User: A histidine sits on a loop beside the strands of this site. The target is an RNA-binding S4 domain-containing protein from Hyphomicrobiales, and the binder is a 72-residue miniprotein.

Target: MAAARPEEASPDRARLDVWLWRARVVKTRALAARLAESGHVRVNGRRTTAPGRGVRTGDVLTIALESTVRVLRVADLGARRGPPSEARGLFVELGAAAPLN

Starting binder: QITNPAYVYAFLFRREGGGIVTYKLMLVFLDKDYAILDSVRVEVRARPGALSDEEVGRRLAEKMVEALRAKQ

Modelled complex:
Amino acid sequence: MAAARPEEASPDRARLDVWLWRARVVKTRALAARLAESGHVRVNGRRTTAPGRGVRTGDVLTIALESTVRVLRVADLGARRGPPSEARGLFVELGAAAPLN
Amino acid sequence: QITNPAYVYAFLFRREGGGIVTYKLMLVFLDKDYAILDSVRVEVRARPGALSDEEVGRRLAEKMVEALRAKQ
């Protein structure tokens, strides 16, 4: 049996890029993969460039977007990219700020 | 003011459009509970190829030091 790594195939984990897309952090799976690869996402404080990095409930993501930074705690892995109201249930927002110049 | 951060994260962005490359450096200051204490962004803009990566890094660092001092 070729077991999937816990981070990628476990029912209590989702891929980082899939989760970012489900949570509507970005519009498309391709943008989610690029965001995850960019070094602009930290999982529990550690920078990642792996779109397939596993995330699970309780993880804290720091996400730097072009004009803002968000800190999200994963509340649910979700099963799909649903409407915005469903996406808001996938996380708790711990902080958001536009950068000061 | 930025006081007693538990974490300081740096993010570098590059975007090209309209014949200009924009490089942005963002620092995010967080407390131990991941609440955002502050964030500071600076940028350098240049025509493509006008600056080496090293020159961009130096200018971003200089602008960041200046921006942080202004917040003290």

How are substitutions in the binder judged?

Reply: Each round is compared with the reference, the best design so far. All structures and binding outcomes here are computed predictions, with no laboratory measurement behind them.

User: What happens with Y to K at position 9 and R to H at position 41? On the binder's first strand, Y9 lies against target R42, G45 and T62; on its third, R41 hydrogen-bonds to the backbone of target E66.

Reply: The pair is predicted to bind much more weakly, and no reliable complex emerges. Replacing a ring with a positive charge near target R42 may hurt, though either substitution could be responsible.

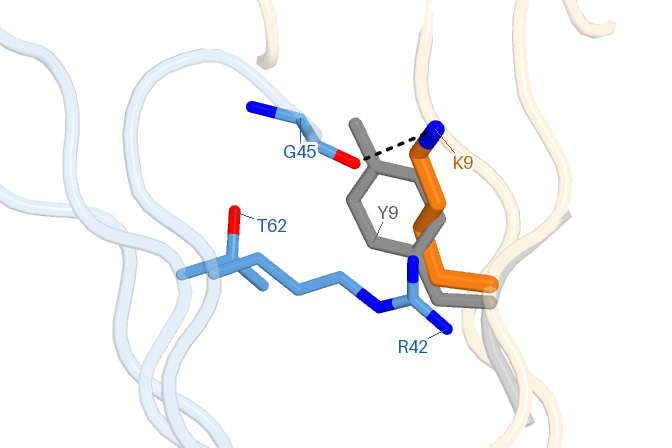
Y to K at position 9 near target R42, G45 and T62, with the old side chain gray, the new orange and target residues blue. These views use one predicted model apiece and draw its polar contacts as dashes; the discussion ignores those that don't recur across predictions.

User: What about L to I at position 12, R to H at 15 and R to K at 41? L12's backbone hydrogen-bonds to target H40, R15 forms a salt bridge with target E66, and R41 bonds to that glutamate's backbone.

Reply: This is expected to be a stronger binder and becomes the reference. Both bonds involving backbone survive, while H15 only grazes E66. The contacts do not explain the gain or single out a substitution.

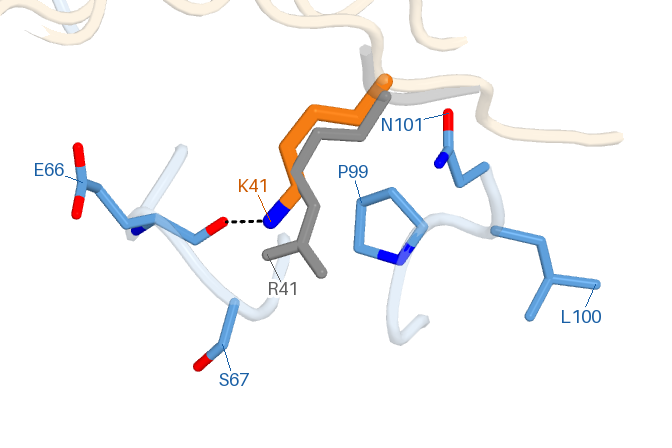
R to K at position 41, with target E66, S67 and P99.

User: And F to W at position 13, where the first-strand ring touches target H40, A64, L65 and E66?

Reply: It is predicted to bind more tightly and is carried forward. W13 gives up L65, keeps the other contacts and hydrogen-bonds to H40. Tryptophan probably helps by combining a broad ring with an NH donor.

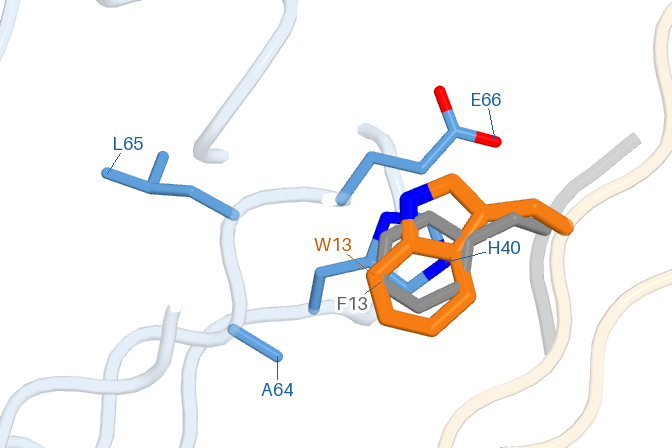
F to W at position 13, with target H40, A64, L65 and E66.

User: Take F to D at position 11 and W to Q at 13. Both rings cover target H40 and A64, and F11 also meets R42.

Reply: The combination is predicted to be severely damaging, leaving the binder's placement uncertain. Smaller polar groups probably cannot replace so much aromatic surface.

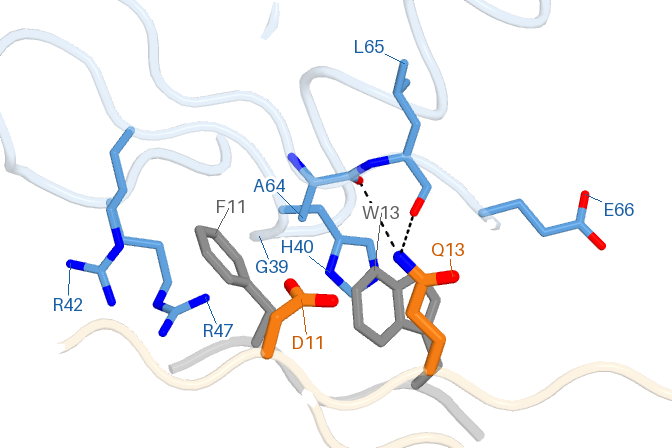
F to D at position 11 and W to Q at 13, around target H40, R42 and A64.

User: On the second strand, K24 rests against target E66 in a salt bridge. What does K to E at position 24 do?

Reply: The design is predicted to bind more weakly. Two negative charges now sit close together, so repulsion likely replaces attraction.

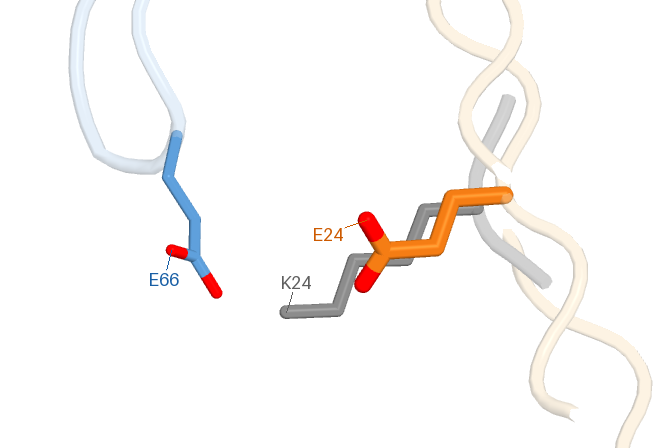
K to E at position 24, beside target E66.

User: How about I to E at position 36? This loop isoleucine nestles against target V71, G95, A96 and A97.

Reply: A weaker binder is expected. E36 merely brushes target V69, and binder M26 and S39 lose target P99. A carboxylate seems ill suited to this nonpolar patch.

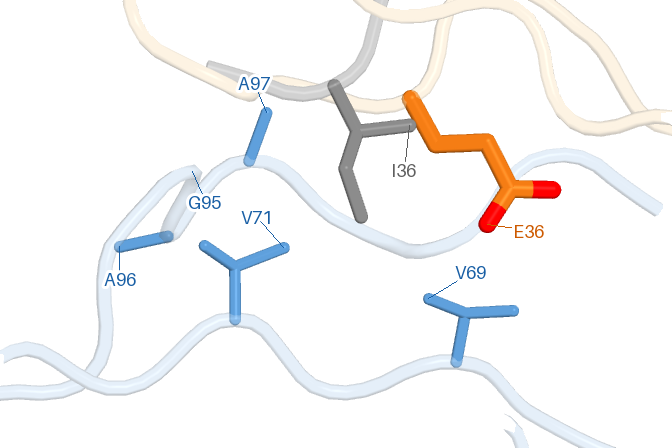
I to E at position 36, with target V69, V71 and G95 to A97.

User: Consider W to N at position 13 and K to E at 41. W13 covers and hydrogen-bonds to target H40, and K41 bonds to the backbone of target E66.

Reply: Predicted binding is far weaker, without a dependable arrangement of the chains. Asparagine lacks the ring, and glutamate cannot donate lysine's hydrogen bond, so both may contribute.

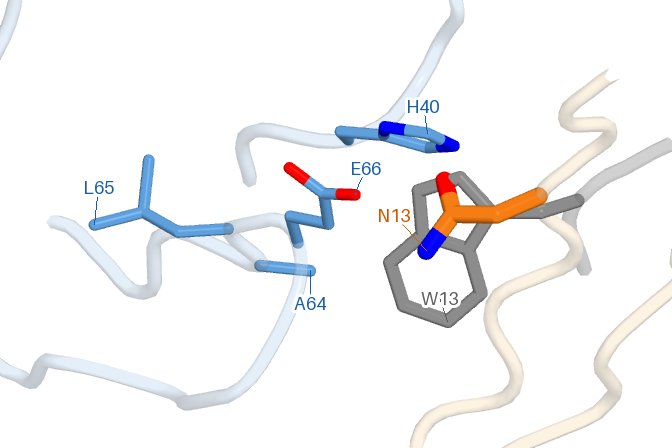
W to N at position 13, with target H40, A64, L65 and E66.

User: What of I to E at position 12 and V to M at 28? I12's backbone bonds to target H40, while V28 touches target V69 from the second strand.

Reply: This is expected to be a much weaker binder. Yet the backbone bond remains and M28 reaches both T62 and V69, so the contacts offer little explanation. Losing two branched residues that favor strands might matter.

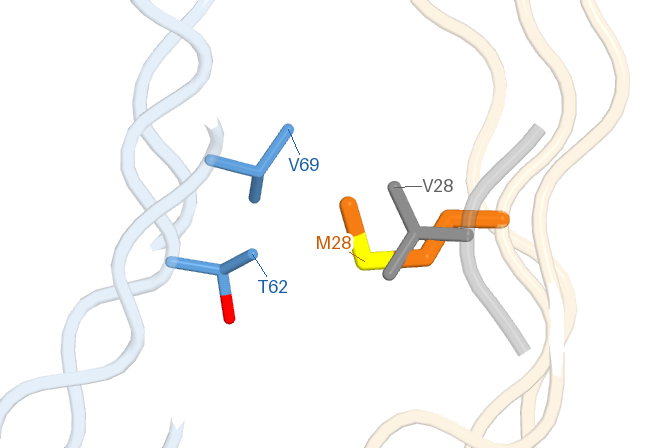
V to M at position 28, with target T62 and V69.

User: And F to S at position 11 with Y to E at 34? F11 sits against target H40, R42 and A64, and the loop residue Y34 against target V60.

Reply: Together they are predicted to be highly damaging, and the model cannot place the binder with confidence. Separate patches each lose a ring, plausibly removing too much packing.

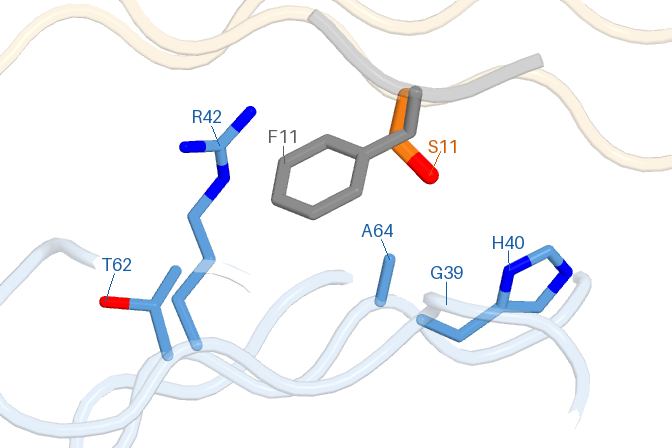
F to S at position 11, with target H40, R42, T62 and A64.

User: Suppose we combine W to T at position 13, M to L at 26 and V to D at 40. W13 meets target H40, A64 and E66, M26 contacts target V69 and P99, and V40 skims P99.

Reply: The design is predicted to bind far more weakly. T13 keeps only its packing with H40, L26 shifts to target L100, and D40 hardly reaches target N101. Binder I12 also loses its backbone bond to H40, suggesting a disturbed first strand, though the cause is not isolated.

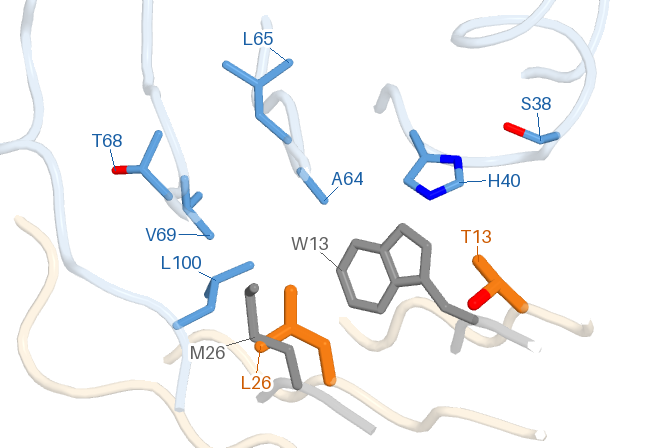
M to L at position 26 and W to T at 13, with target H40, A64, V69 and L100.

User: What follows from F to N at position 11 and I to S at 12? F11 touches target H40, R42 and A64, next to I12's backbone bond with H40.

Reply: A far weaker binder is expected. The backbone bond holds, and N11 retains H40 and A64 while trading R42 for a hydrogen bond to target R47. That bond may be poor compensation for the ring, or serine may weaken the strand.

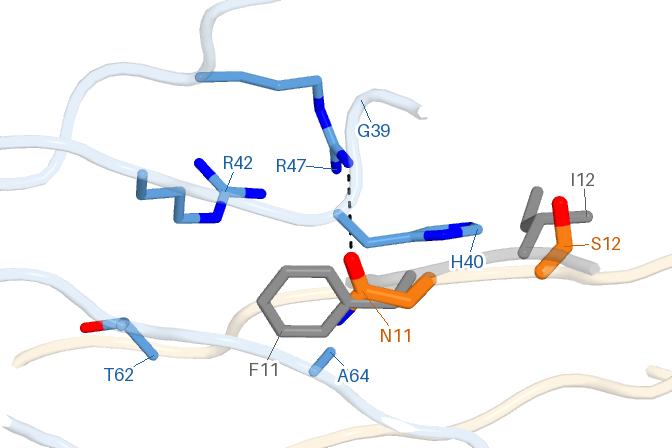
F to N at position 11 and I to S at 12, near target H40, R42 and R47.

User: In the loop, D33 lightly touches target L94, and I36 fits against target V71 and G95 to A97. What about D to E at position 33 and I to V at 36?

Reply: The pair is predicted to be damaging. E33 remains peripheral, while V36 contacts only target V69. Valine is perhaps too short for the patch, although it is not tested alone.

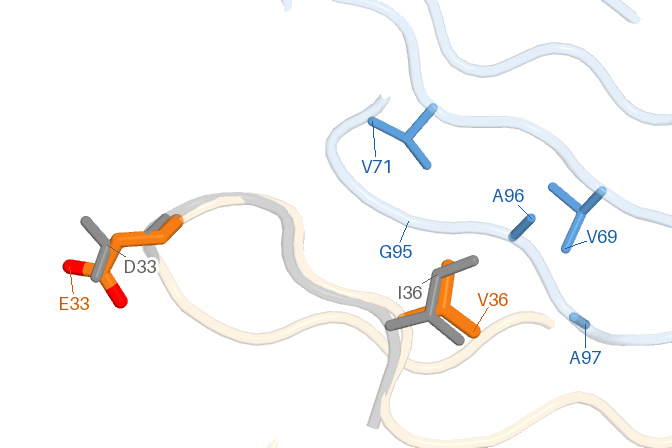
I to V at position 36 and D to E at 33, with target V69, V71 and G95 to A97.

User: And Y to W at position 34, where tyrosine leans on target V60?

Reply: It is predicted to be tolerated, with binding about unchanged, so the reference stays. W34 adds target V71 and L94, but binder I36 loses A96 and A97 while gaining V69. The changes may cancel.

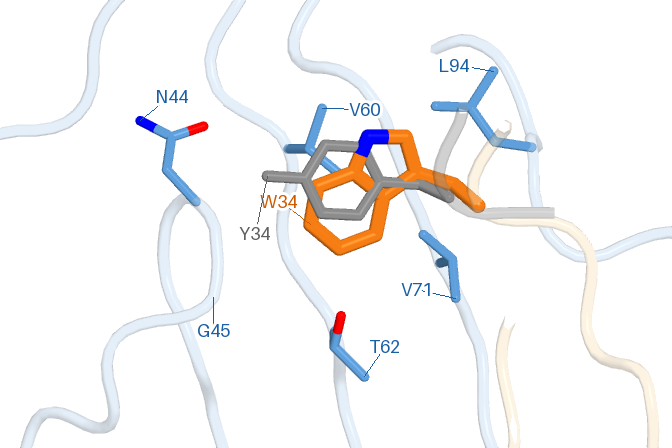
Y to W at position 34, with target V60, V71 and L94.

User: Along the second strand, take K to M at position 24, M to W at 26 and L to F at 30. K24 pairs with target E66, M26 touches target V69 and P99, and L30 grazes target T62 and V71.

Reply: Much weaker binding is predicted, with no trustworthy pose. Methionine cannot form the salt bridge, and the two rings may crowd the interface.

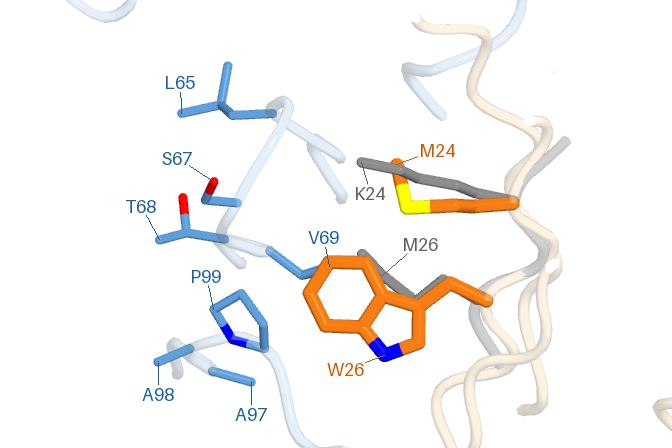
M to W at position 26 and K to M at 24, near target L65, V69 and P99.

User: What does F to Y at position 11 do to the ring lying against target H40, R42 and A64?

Reply: It is expected to make a weaker binder. Y11 keeps H40 and A64, but a hydrogen bond to R42 replaces packing against it. Accommodating the hydroxyl may cost more than that bond returns.

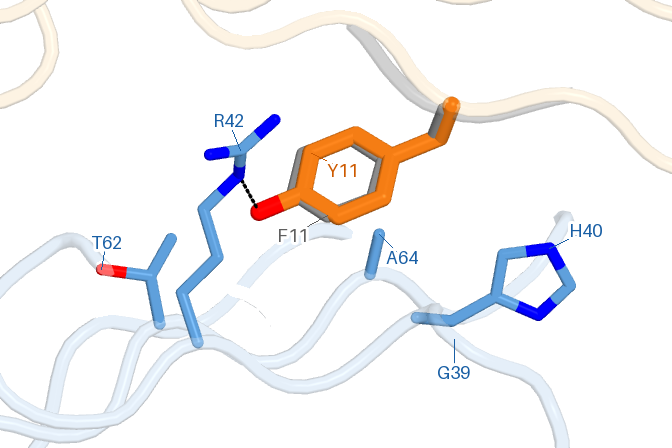
F to Y at position 11, with target H40, R42 and A64.

User: How do Y to M at position 9, F to L at 11 and A to R at 35 fare? Both rings contact target R42, while A35 just reaches target L94.

Reply: They are predicted to be very damaging, and the complex is left unresolved. Greasy side chains may be no substitute for flat rings here, although the new arginine could also interfere.

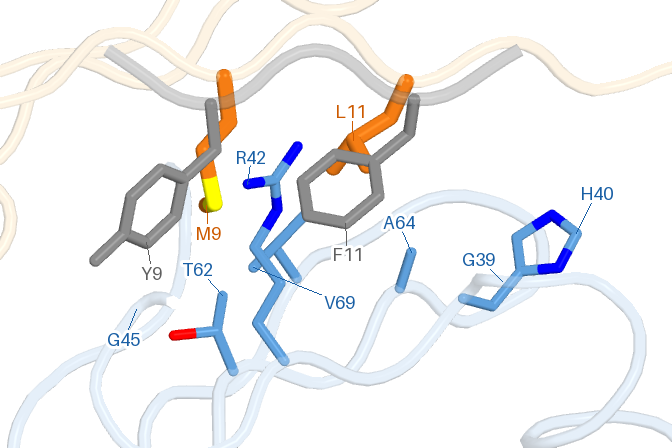
F to L at position 11 and Y to M at 9, around target H40, R42 and T62.

User: And Y to F at position 9 with S to A at 39? Y9 touches target R42, G45 and T62, and third-strand S39 touches target P99.

Reply: The pair is predicted to be advantageous and becomes the reference. Both keep their contacts, and binder K41 now also rests on P99. Shedding hydroxyls may make these surfaces easier to bury, but neither substitution can be credited alone.

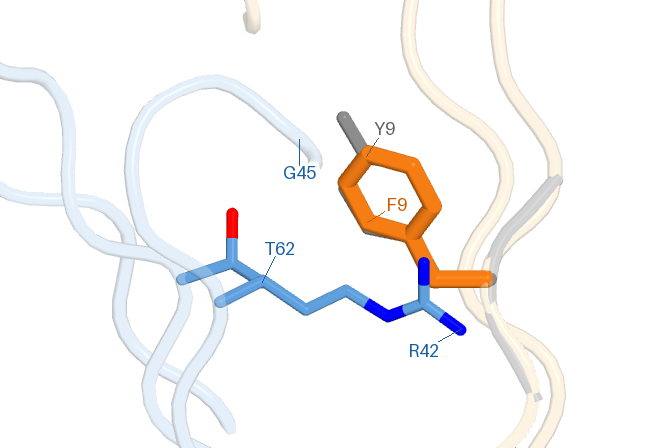
Y to F at position 9, with target R42, G45 and T62.

User: Which design is best overall?

Reply: This latest reference, carrying F9, I12, W13, H15, A39 and K41. It is predicted to bind far more tightly than the start, with a confidently modelled interface.

Final binder: QITNPAYVFAFIWRHEGGGIVTYKLMLVFLDKDYAILDAVKVEVRARPGALSDEEVGRRLAEKMVEALRAKQ

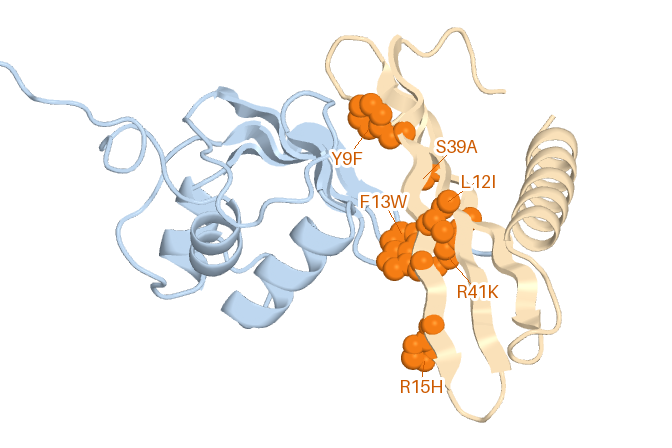
The final complex, with the target pale blue, the binder pale orange and side chains that differ from the start as orange spheres.

User: What does this target want from a binder?

Reply: The predictions favor an aromatic first strand: F9 against target R42, G45 and T62, F11 against H40, R42, T62 and A64, and W13 covering and hydrogen-bonding to H40. The backbone of binder residue 12 also bonds to H40.

Target E66 is best met by a positive charge at binder position 24, with a donor at 41 reaching its backbone. Binder M26, V28, I36 and A39 supply nonpolar contact from target V69 and V71 to P99, and either tyrosine or tryptophan serves at 34.

The predictions disfavor acids at 24 and 36 and an added hydroxyl at 11. Every design lacking a ring at 9, 11 or 13 also fares much worse, though each carries several substitutions.